Scientist: The target is a sigma-70 region 2 domain-containing protein from Phocaeicola, possibly just one domain of it. Its site is mostly helical, with some loop residues, including a stretch near the C-terminus. The binder is an antibody Fv, numbered sequentially along its heavy chain (HC) and light chain (LC).

Target: MDTTDDFDIKDLISELQANSKKAYTQLYNKYSALLYSFVFKLTKSDTLSQDIVQEAFIKIWINRKELSIDISIKSYLFHLVPNLQ

Starting design: VH: EVQLQQPGPVLVKPGASVRMSCKASGYDLDDDNINWVKQSHGKSLEWIGIIVEEIDYIKYNQKFKGKATLTVDTSSSTAYMELNSLTSEDSAVYYCTRQHSTGEYQSQMLYWGQGTSVTVSS VL: DVVLTQTPLSLPVNIGDQASISCKSTKSLDYEYYRYPVDWYLQKPGQSPQLLIYLTSKRFSGVPDRFSGSGSGTDFTLKISRVEAEDLGVYYCFQDYYPITFGSGTKLEIK

Predicted structure:
């Protein structure tokens, strides 16, 4: 069992809710490149895309206490990106 | 109970700098955020920026980059904002406020300081 | 930047009147299957802003049920069914889906 993304993510969310900067960094490292690729297709701008990605992760930090342990963090991150179209 | 304490009114000369404080009690600044908001003459509210000390994050509204500098002293649970090169356009009330999340992709500015009135006059 | 434009800017009323305040966003707050909310703040005379409505339609603790919020996309509304003296002040809508902006403000005042 059980080295699934779901298992790892539930642990990271729990640690994030306990104010772990390490968990925040691990989440960023795991998903930032994927989110950047999505955002860049919309913006065609490296600097704007980096800003949008960073702001999405800051919103995760601010909202960390209200995250469900069962949430799809990838889906949540994509919903934090503003509609640029 | 969460409270944000700000100093009373200040009068400053054009070209000077001012540093105002926001002392938090009832929670730990290491664990959360402080935003700063400008209100010109009781009308518009403008977001200046946010500092989240725990994750070493500061973001400024582009309009205020180079004008405002945000810092936190975690040992005293006090956030600071410094405004430089003051002009009459900087005369306003400045609030510190803490966002609190409801868990639906949004957070609300739930806790506000009483505001510091800054008057820039010759 | 997203601009939130409120109408009217000034709303003179009598006590007991219904009041309605519009907040219009220059960009949609709807995205695919999700609707990003607008919050409302009230700033009473001589006070700092305080949360009134969050998540578009939920009243914050202690807010009377004469306040209601609604809307989606670009159009949001705050209604007060029966204005009381304690409701006077400036109302601001707020969004945090794009970089934070407040509405232009609506001053509720007695005729």
């Amino acid at each position: 069992m059980d080295t699934t993304d779901d298992f790892d993510i539930k642990d990271l969310i729990s640690e994030l809710q306990a104010n772990s900067k390490k968990a925040y960094t691990q989440l960023y490292n795991k998903y930032s490149a994927l989110l950047y690729s999505f955002v860049f297709k919309l913006t065609k701008s490296d600097t704007l895309s980096q800003d949008i990605v960073q702001e999405a992760f800051i919103k995760i930090w601010i909202n960390r206490k209200e995250l469900s342990i069962d949430i799809s963090i990838k889906s949540y991150l994509f919903h934090l990106v503003p509609n640029l179209q | 109970e969460v409270q944000l304490q700000q100093p009373g009114p200040v009068l400053v000369k054009p070209g000077a700098s001012v540093r105002m404080s926001c002392k938090a009690s009832g929670y730990d600044l290491d664990d959360d955020n402080i935003n700063w908001v400008k209100q010109s003459h009781g009308k518009s509210l403008e977001w200046i920026g946010i500092i989240v000390e725990e994750i070493d994050y500061i973001k400024y509204n582009q309009k205020f980059k180079g004008k405002a500098t945000l810092t936190v002293d975690t040992s005293s649970s006090t956030a600071y904002m410094e405004l430089n090169s003051l002009t009459s356009e900087d005369s306003a009330v400045y609030y510190c406020t803490r966002q609190h999340s409801t868990g639906e992709y949004q957070s609300q500015m739930l806790y506000w300081g009483q505001g510091t009135s800054v008057t820039v006059s010759s | 930047d997203v601009v939130l434009t409120q109408t009217p800017l000034s709303l003179p009323v009598n006590i007991g009147d219904q009041a309605s305040i519009s907040c219009k966003s220059t960009k949609s707050l709807d995205y695919e299957y999700y609707r990003y909310p607008v919050d409302w703040y009230l700033q009473k005379p001589g006070q700092s802003p305080q949360l009134l409505i969050y998540l578009t339609s939920k009243r914050f603790s202690g807010v009377p049920d004469r306040f209601s919020g609604s809307g989606s996309g670009t159009d949001f509304t705050l209604k007060i069914s029966r204005v009381e003296a304690e409701d006077l002040g400036v109302y601001y809508c707020f969004q945090d889906y794009y970089p934070i902006t407040f509405g232009s403000g609506t001053k509720l005042e007695i005729k």

Colleague: All structures and binding outcomes here are computed, not measured. Initially, HC CDR-H2 lies against the target's Lys21, Tyr24, Ile58 and Trp61, while CDR-H3 reaches Asn63, Tyr76 and His79. The LC loops meet Lys59 and the stretch from His79 to Asn83.

Scientist: Is HC S101K/G103L predicted to improve on the starting design?

Colleague: No, it is a large step backward. In CDR-H3, Ser101 hydrogen-bonds to the target's Asn63, and Gly103 grazes its Glu66. With both enlarged, the model cannot place the binder confidently, so the cause is unclear.

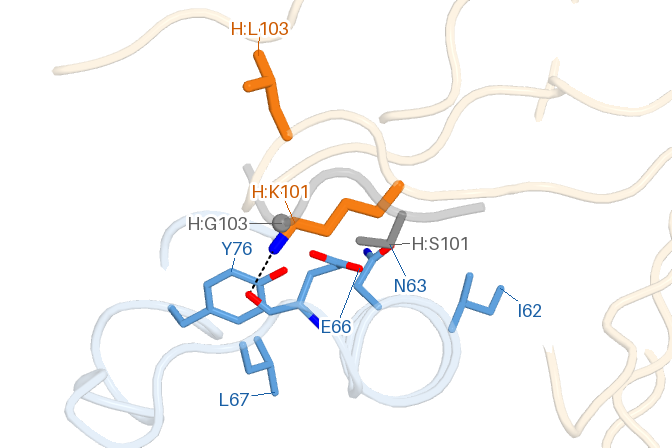
HC S101K/G103L near the target's Asn63 and Glu66, with old side chains gray, new ones orange and target residues blue. These views use one predicted model apiece and draw its polar contacts as dashes; only those that persist from model to model count as bonds in the text.

Scientist: How does HC D31S/Y57R fare against the starting design?

Colleague: Far worse, in the prediction. In CDR-H1, Asp31 hydrogen-bonds to the target's Asn19 and Arg64, whereas serine holds no lasting contact. Arg57 rests on the target's Gln54 and Ile58 as tyrosine does, but the binder shifts and HC Asp56 loses its salt bridge to Lys21.

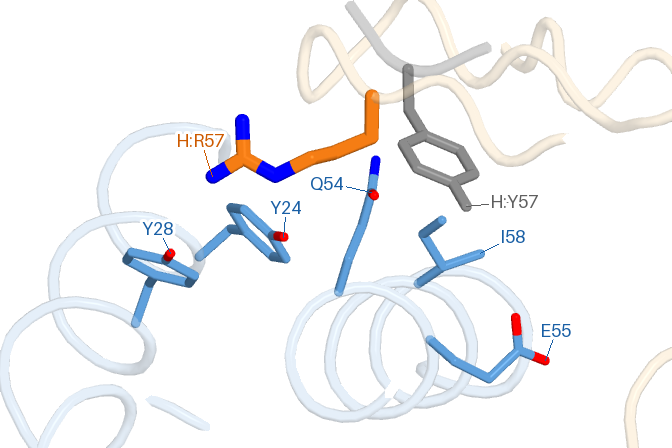
HC Y57R beside the target's Gln54, Glu55 and Ile58.

Scientist: Is HC S101L with LC Y98F predicted to bind worse than the starting design?

Colleague: Yes, worse. Both edits remove a hydroxyl, and the hydrogen bonds to the target's Asn63 and Asn83 backbone disappear. The binder moves: Leu101 only skims the surface, and Phe98, in CDR-L3, trades the target's Pro82 and Asn83 for Lys59 and Ile62.

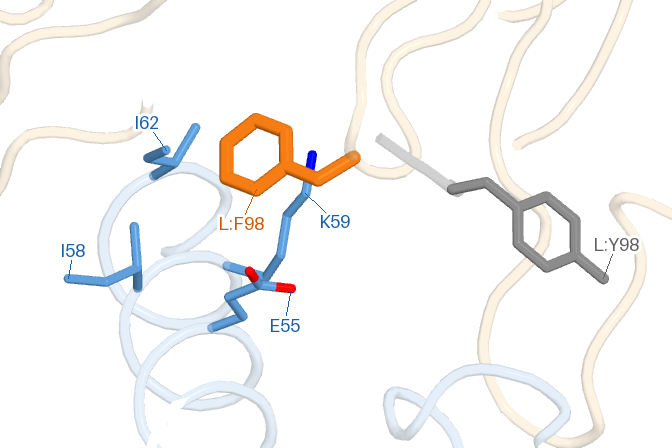
LC Y98F near the target's Lys59 and Ile62, with the old binder laid onto the new pose.

Scientist: Does HC S101Y/Y105R retain, exceed or fall short of the starting design's predicted binding?

Colleague: It retains it, so the starting design stays. Arg105 largely gives up tyrosine's packing on the target's Tyr76 and His79, while Tyr101 swaps the Asn63 hydrogen bond for packing on Lys65 and Glu66. HC Asp30 also gains contacts, so gains may offset losses.

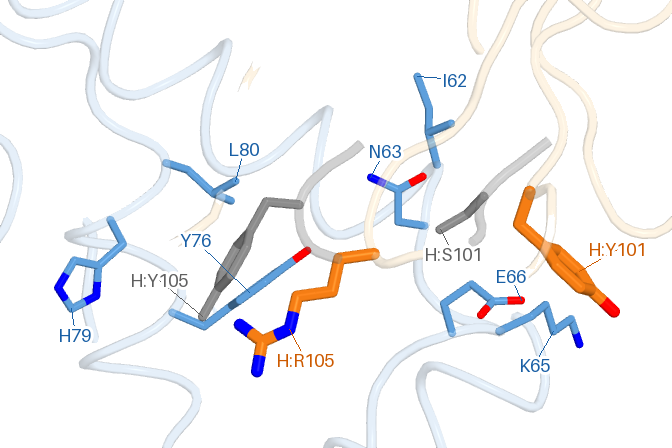
HC S101Y/Y105R among the target's Lys65, Glu66, Tyr76 and His79.

Scientist: Is LC D30Q/Y31Q a predicted improvement?

Colleague: No, a major setback. In CDR-L1, Asp30 brushes the target's Asn83 and Tyr31 packs against it. The glutamine version has no reliable modelled placement, leaving no new contacts to explain the loss.

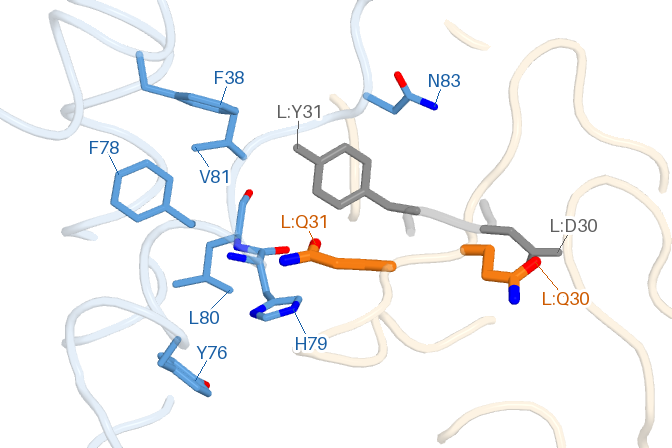
LC D30Q/Y31Q near the target's Val81 and Asn83, laid onto the earlier design's pose.

Scientist: How does HC I55L with LC Y31N fare?

Colleague: It is predicted to fare better, and both edits carry forward. Leu55 keeps isoleucine's packing on the target's Tyr24 and Trp61 and adds Ile58, perhaps because its branching suits this hydrophobic patch. Asn31 gives up the target's Asn83 and only grazes Val81, while LC Tyr36 gains a hydrogen bond to the Leu80 backbone. Either edit could be responsible.

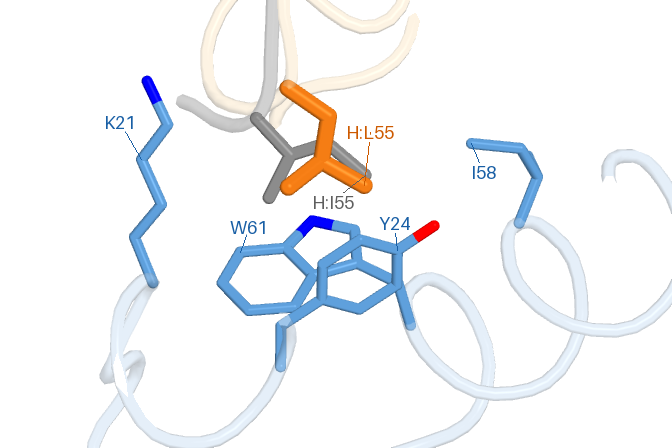
HC I55L beside the target's Tyr24, Ile58 and Trp61.

Scientist: Is HC L55G/D56N worse than the best design so far?

Colleague: Yes, far worse by prediction. Glycine removes the side chain covering the target's Tyr24, Ile58 and Trp61, and asparagine removes the charge paired with Lys21. Either loss could plausibly explain why the model finds no convincing arrangement.

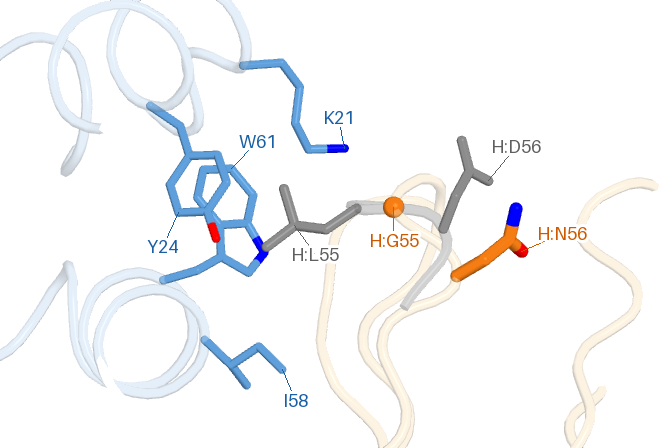
HC L55G/D56N near the target's Lys21, Tyr24, Ile58 and Trp61.

Scientist: Does HC V52I/S101L/G103K match, exceed or fall short of the best design so far?

Colleague: Its predicted binding falls far short. Ile52, in CDR-H2, packs on the target's Ile58, Trp61 and Ile62, a patch valine scarcely reaches. But the binder shifts, Leu101 loses serine's hold on Asn63 and Glu66, and Lys103 merely brushes Lys65. Extra local packing need not help the whole interface.

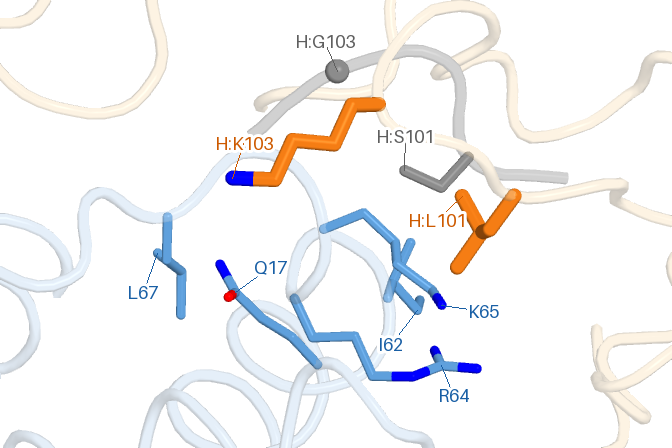
HC S101L/G103K near the target's Ile62, Arg64 and Lys65, with the old binder laid onto the new pose.

Scientist: Is HC I50M with LC Y33L/Y34R expected to be an improvement?

Colleague: No, a big step backward. Met50, like isoleucine, hardly reaches the target's Ile62. In CDR-L1, Leu33 finds the target's Asn63 and Tyr76 where tyrosine has no stable partner, but Arg34 loses the ring packing on His79 and gains nothing. The binder settles differently, pulling HC Tyr105 off Tyr76.

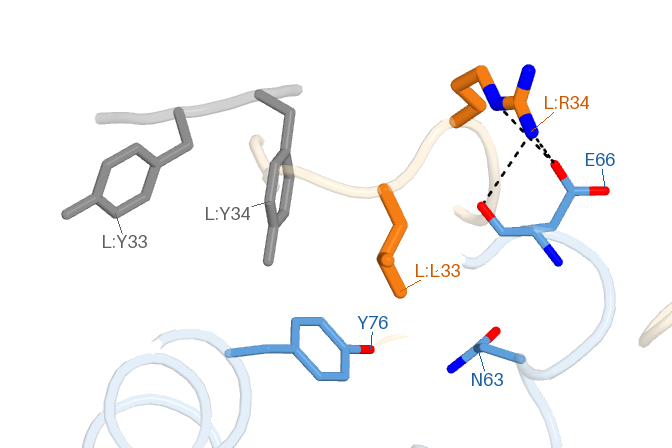
LC Y33L/Y34R near the target's Asn63, Glu66 and Tyr76, with the old binder laid onto the new pose.

Scientist: How does HC G103H/Y105V compare with the best design so far?

Colleague: It fares much worse in the model. Gly103's light touch on the target's Glu66 and Tyr105's packing on Tyr76 and His79 both vanish, and neither replacement finds a partner as the binder moves. Valine may be too short to span those rings, or histidine may disturb a loop that needs glycine's flexibility.

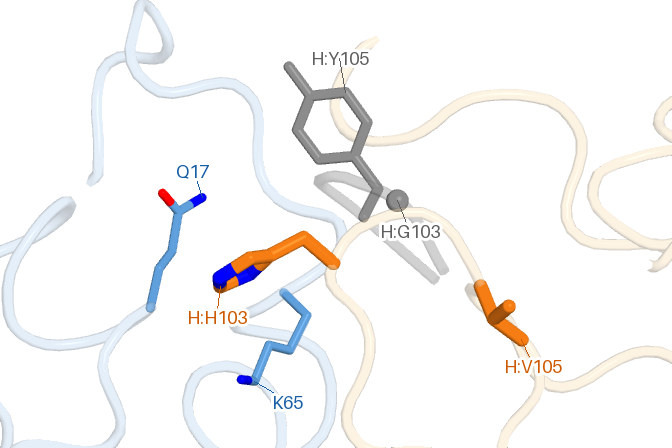
HC G103H/Y105V with the target's Gln17 and Lys65, the old binder laid onto the new pose.

Scientist: Is HC Y105D with LC Y36P predicted to bind worse?

Colleague: Yes, worse. Both tyrosines pack on the target's His79, and Tyr36, in CDR-L1, also hydrogen-bonds to the backbone there and at Leu80. Aspartate and proline offer neither an aromatic face nor a hydroxyl, and both lose contact in a shifted complex.

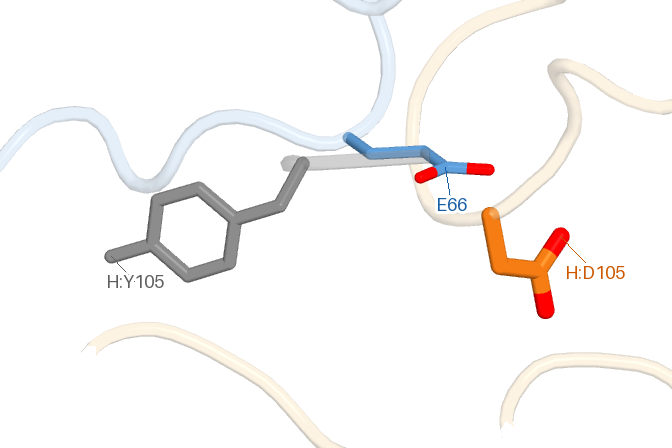
HC Y105D with the target's Glu66, the old binder laid onto the new pose.

Scientist: Does HC L29T/D31Q with LC Y34E retain, exceed or fall short of the best design so far?

Colleague: It is predicted to fall short. HC position 29 has no firm target contact either way. Gln31 hydrogen-bonds to the target's Asn19, whereas Asp31 now only grazes Arg64. However, Glu34 abandons tyrosine's packing on His79 and the binder shifts, which may outweigh that gain.

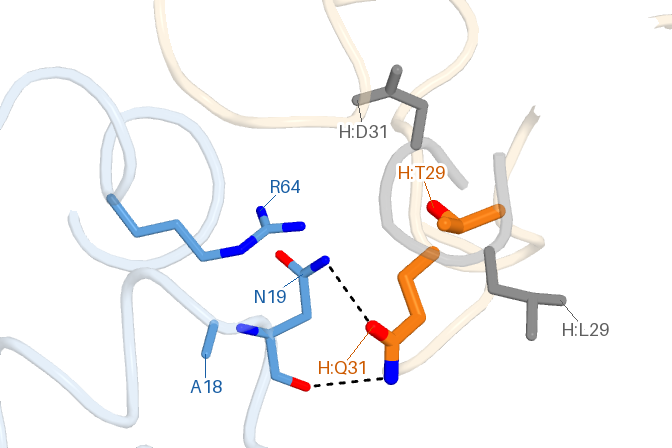
HC L29T/D31Q near the target's Asn19 and Arg64, with the old binder laid onto the new pose.

Scientist: Is HC Q99N with LC Y36R a predicted improvement?

Colleague: No, it is far worse. Shortening Gln99 in CDR-H3 removes a faint contact with the target's Ile62. Arg36 can donate hydrogen bonds, yet keeps none of tyrosine's contacts with His79 and Leu80, and the binder is displaced.

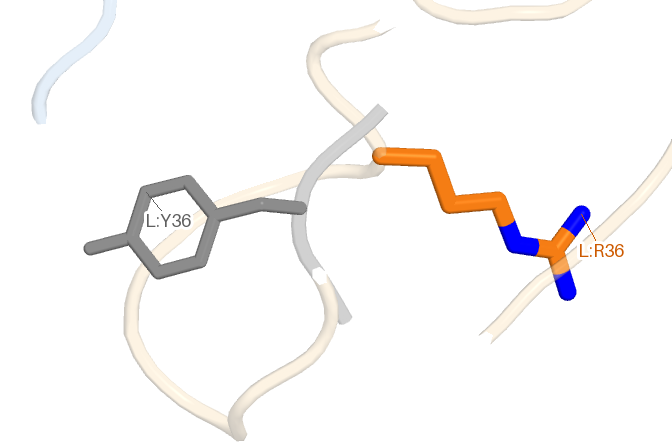
LC Y36R, with the old binder laid onto the new pose and no target residue close enough to draw.

Scientist: How does LC D30V/E32L fare?

Colleague: Better, the model predicts, and both edits are kept. Glu32 has no settled contact, whereas Leu32 packs on the target's Phe38, Phe78, Val81 and Asn83, a mostly nonpolar patch that probably suits leucine over a carboxylate. Val30 keeps a backbone hydrogen bond to Asn83 and adds packing there. The pair gains even though LC Tyr34 and Tyr36 lose contacts with His79, and HC Leu55 leaves Ile58.

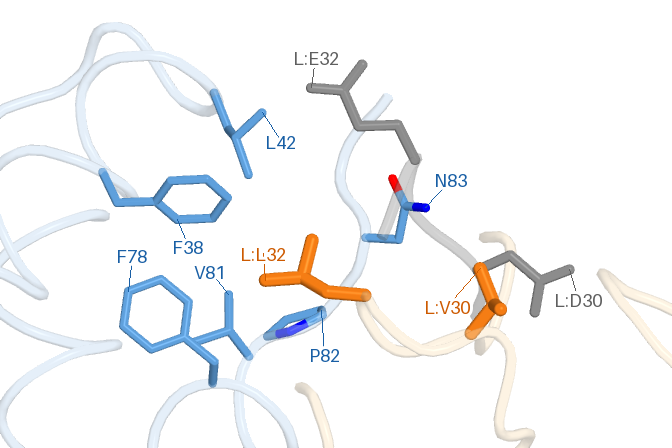
LC D30V/E32L beside the target's Phe38, Phe78, Val81 and Asn83, with the old binder laid onto the new pose.

Scientist: Is HC S101P/Q106V with LC Y98F worse than the best design so far?

Colleague: No, it is predicted to be better, and all three carry forward. Pro101 packs on the target's Asn63 and Glu66 as serine does, and may stiffen CDR-H3. Val106, like glutamine, just brushes Asn63. Phe98 moves from the target's Pro82 and Leu84 to Glu55, while HC Tyr105 gains Ile71. Y98F also appears in an earlier losing design, so its own contribution is unresolved.

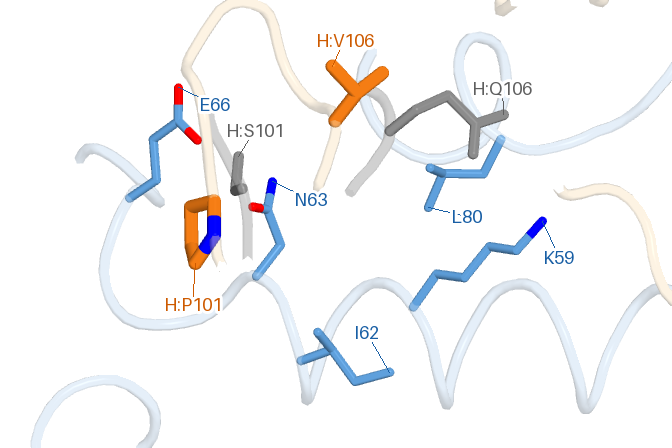
HC S101P/Q106V near the target's Ile62, Asn63 and Glu66.

Scientist: Does HC V52I/Q99H retain, exceed or fall short of that design's predicted binding?

Colleague: It falls far short. His99 grazes the target's Ile62 as glutamine does, and Ile52 again packs more fully on Ile58, Trp61 and Ile62. But the binder shifts and HC Pro101 leaves Asn63 and Glu66. The added bulk may push it out of register.

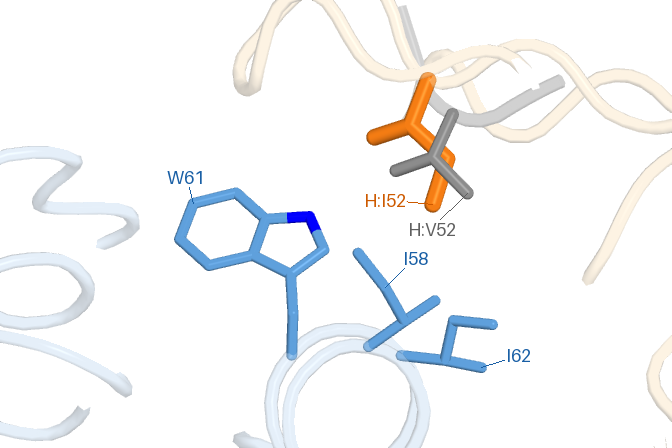
HC V52I beside the target's Ile58, Trp61 and Ile62.

Scientist: Is HC Q99H with LC Y33G predicted to improve on the best design so far?

Colleague: No, it is a large step backward. Tyr33 by now packs on the target's Phe78 and His79 and shares a backbone hydrogen bond with Phe78; glycine keeps none of this. His99 presses more closely on Ile62, but the binder moves and HC Pro101 again loses its contacts.

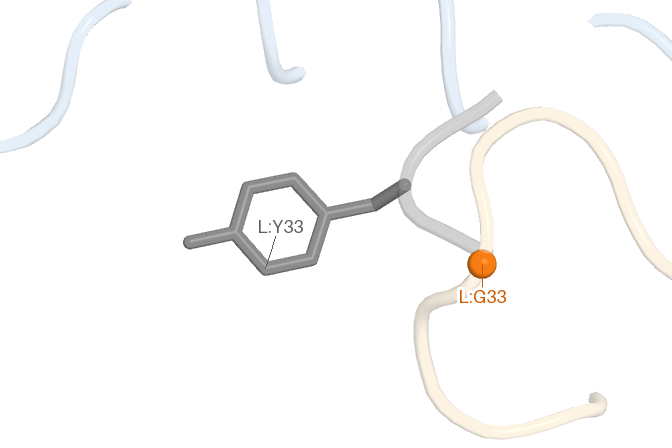
LC Y33G, with the old binder laid onto the new pose and no target residue close enough to draw.

Scientist: Which design is best overall?

Colleague: The one carrying HC I55L/S101P/Q106V and LC D30V/Y31N/E32L/Y98F. It is predicted to bind far better than the start, with a confidently modelled interface.

Final design: VH: EVQLQQPGPVLVKPGASVRMSCKASGYDLDDDNINWVKQSHGKSLEWIGIIVEELDYIKYNQKFKGKATLTVDTSSSTAYMELNSLTSEDSAVYYCTRQHPTGEYVSQMLYWGQGTSVTVSS VL: DVVLTQTPLSLPVNIGDQASISCKSTKSLVNLYYRYPVDWYLQKPGQSPQLLIYLTSKRFSGVPDRFSGSGSGTDFTLKISRVEAEDLGVYYCFQDYFPITFGSGTKLEIK

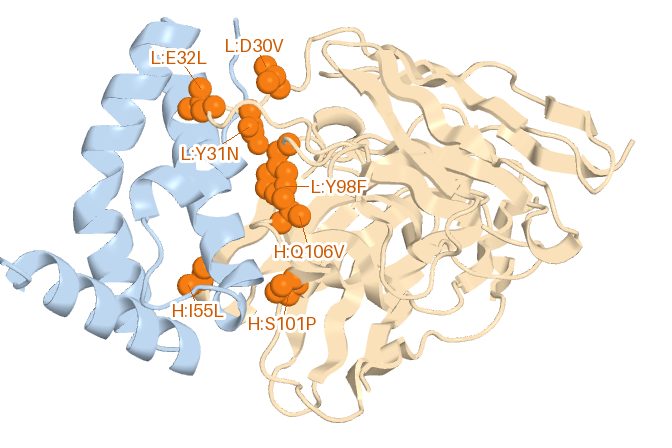
The whole final complex, with the target pale blue, the binder pale orange and side chains differing from the start as orange spheres.

Scientist: What does this target want from a binder?

Colleague: The predictions favor hydrophobic cover on two patches: leucine at HC 55 on the target's Tyr24 and Trp61, and leucine at LC 32 on Phe38, Phe78 and Val81, with LC Val30 alongside at Asn83. They favor tyrosines at HC 105 and LC 33 around the target's His79, backbone hydrogen bonds from CDR-L1 to the stretch from Phe78 to Asn83, and proline at HC 101 against Asn63 and Glu66. Opposite charges complete the modelled interface: HC Asp30 with the target's Lys65, HC Lys59 with its Asp51, and LC Asp96 with its Lys59.

The predictions disfavor designs that enlarge HC Val52 or Gly103, replace HC Gln99 or LC Tyr34 or Tyr36, put leucine or lysine at HC 101, or strip HC 55 or LC 33 to glycine. Because edits come in groups, these are cautions about combinations. Above all, avoid buying a local contact at the cost of shifting the whole binder.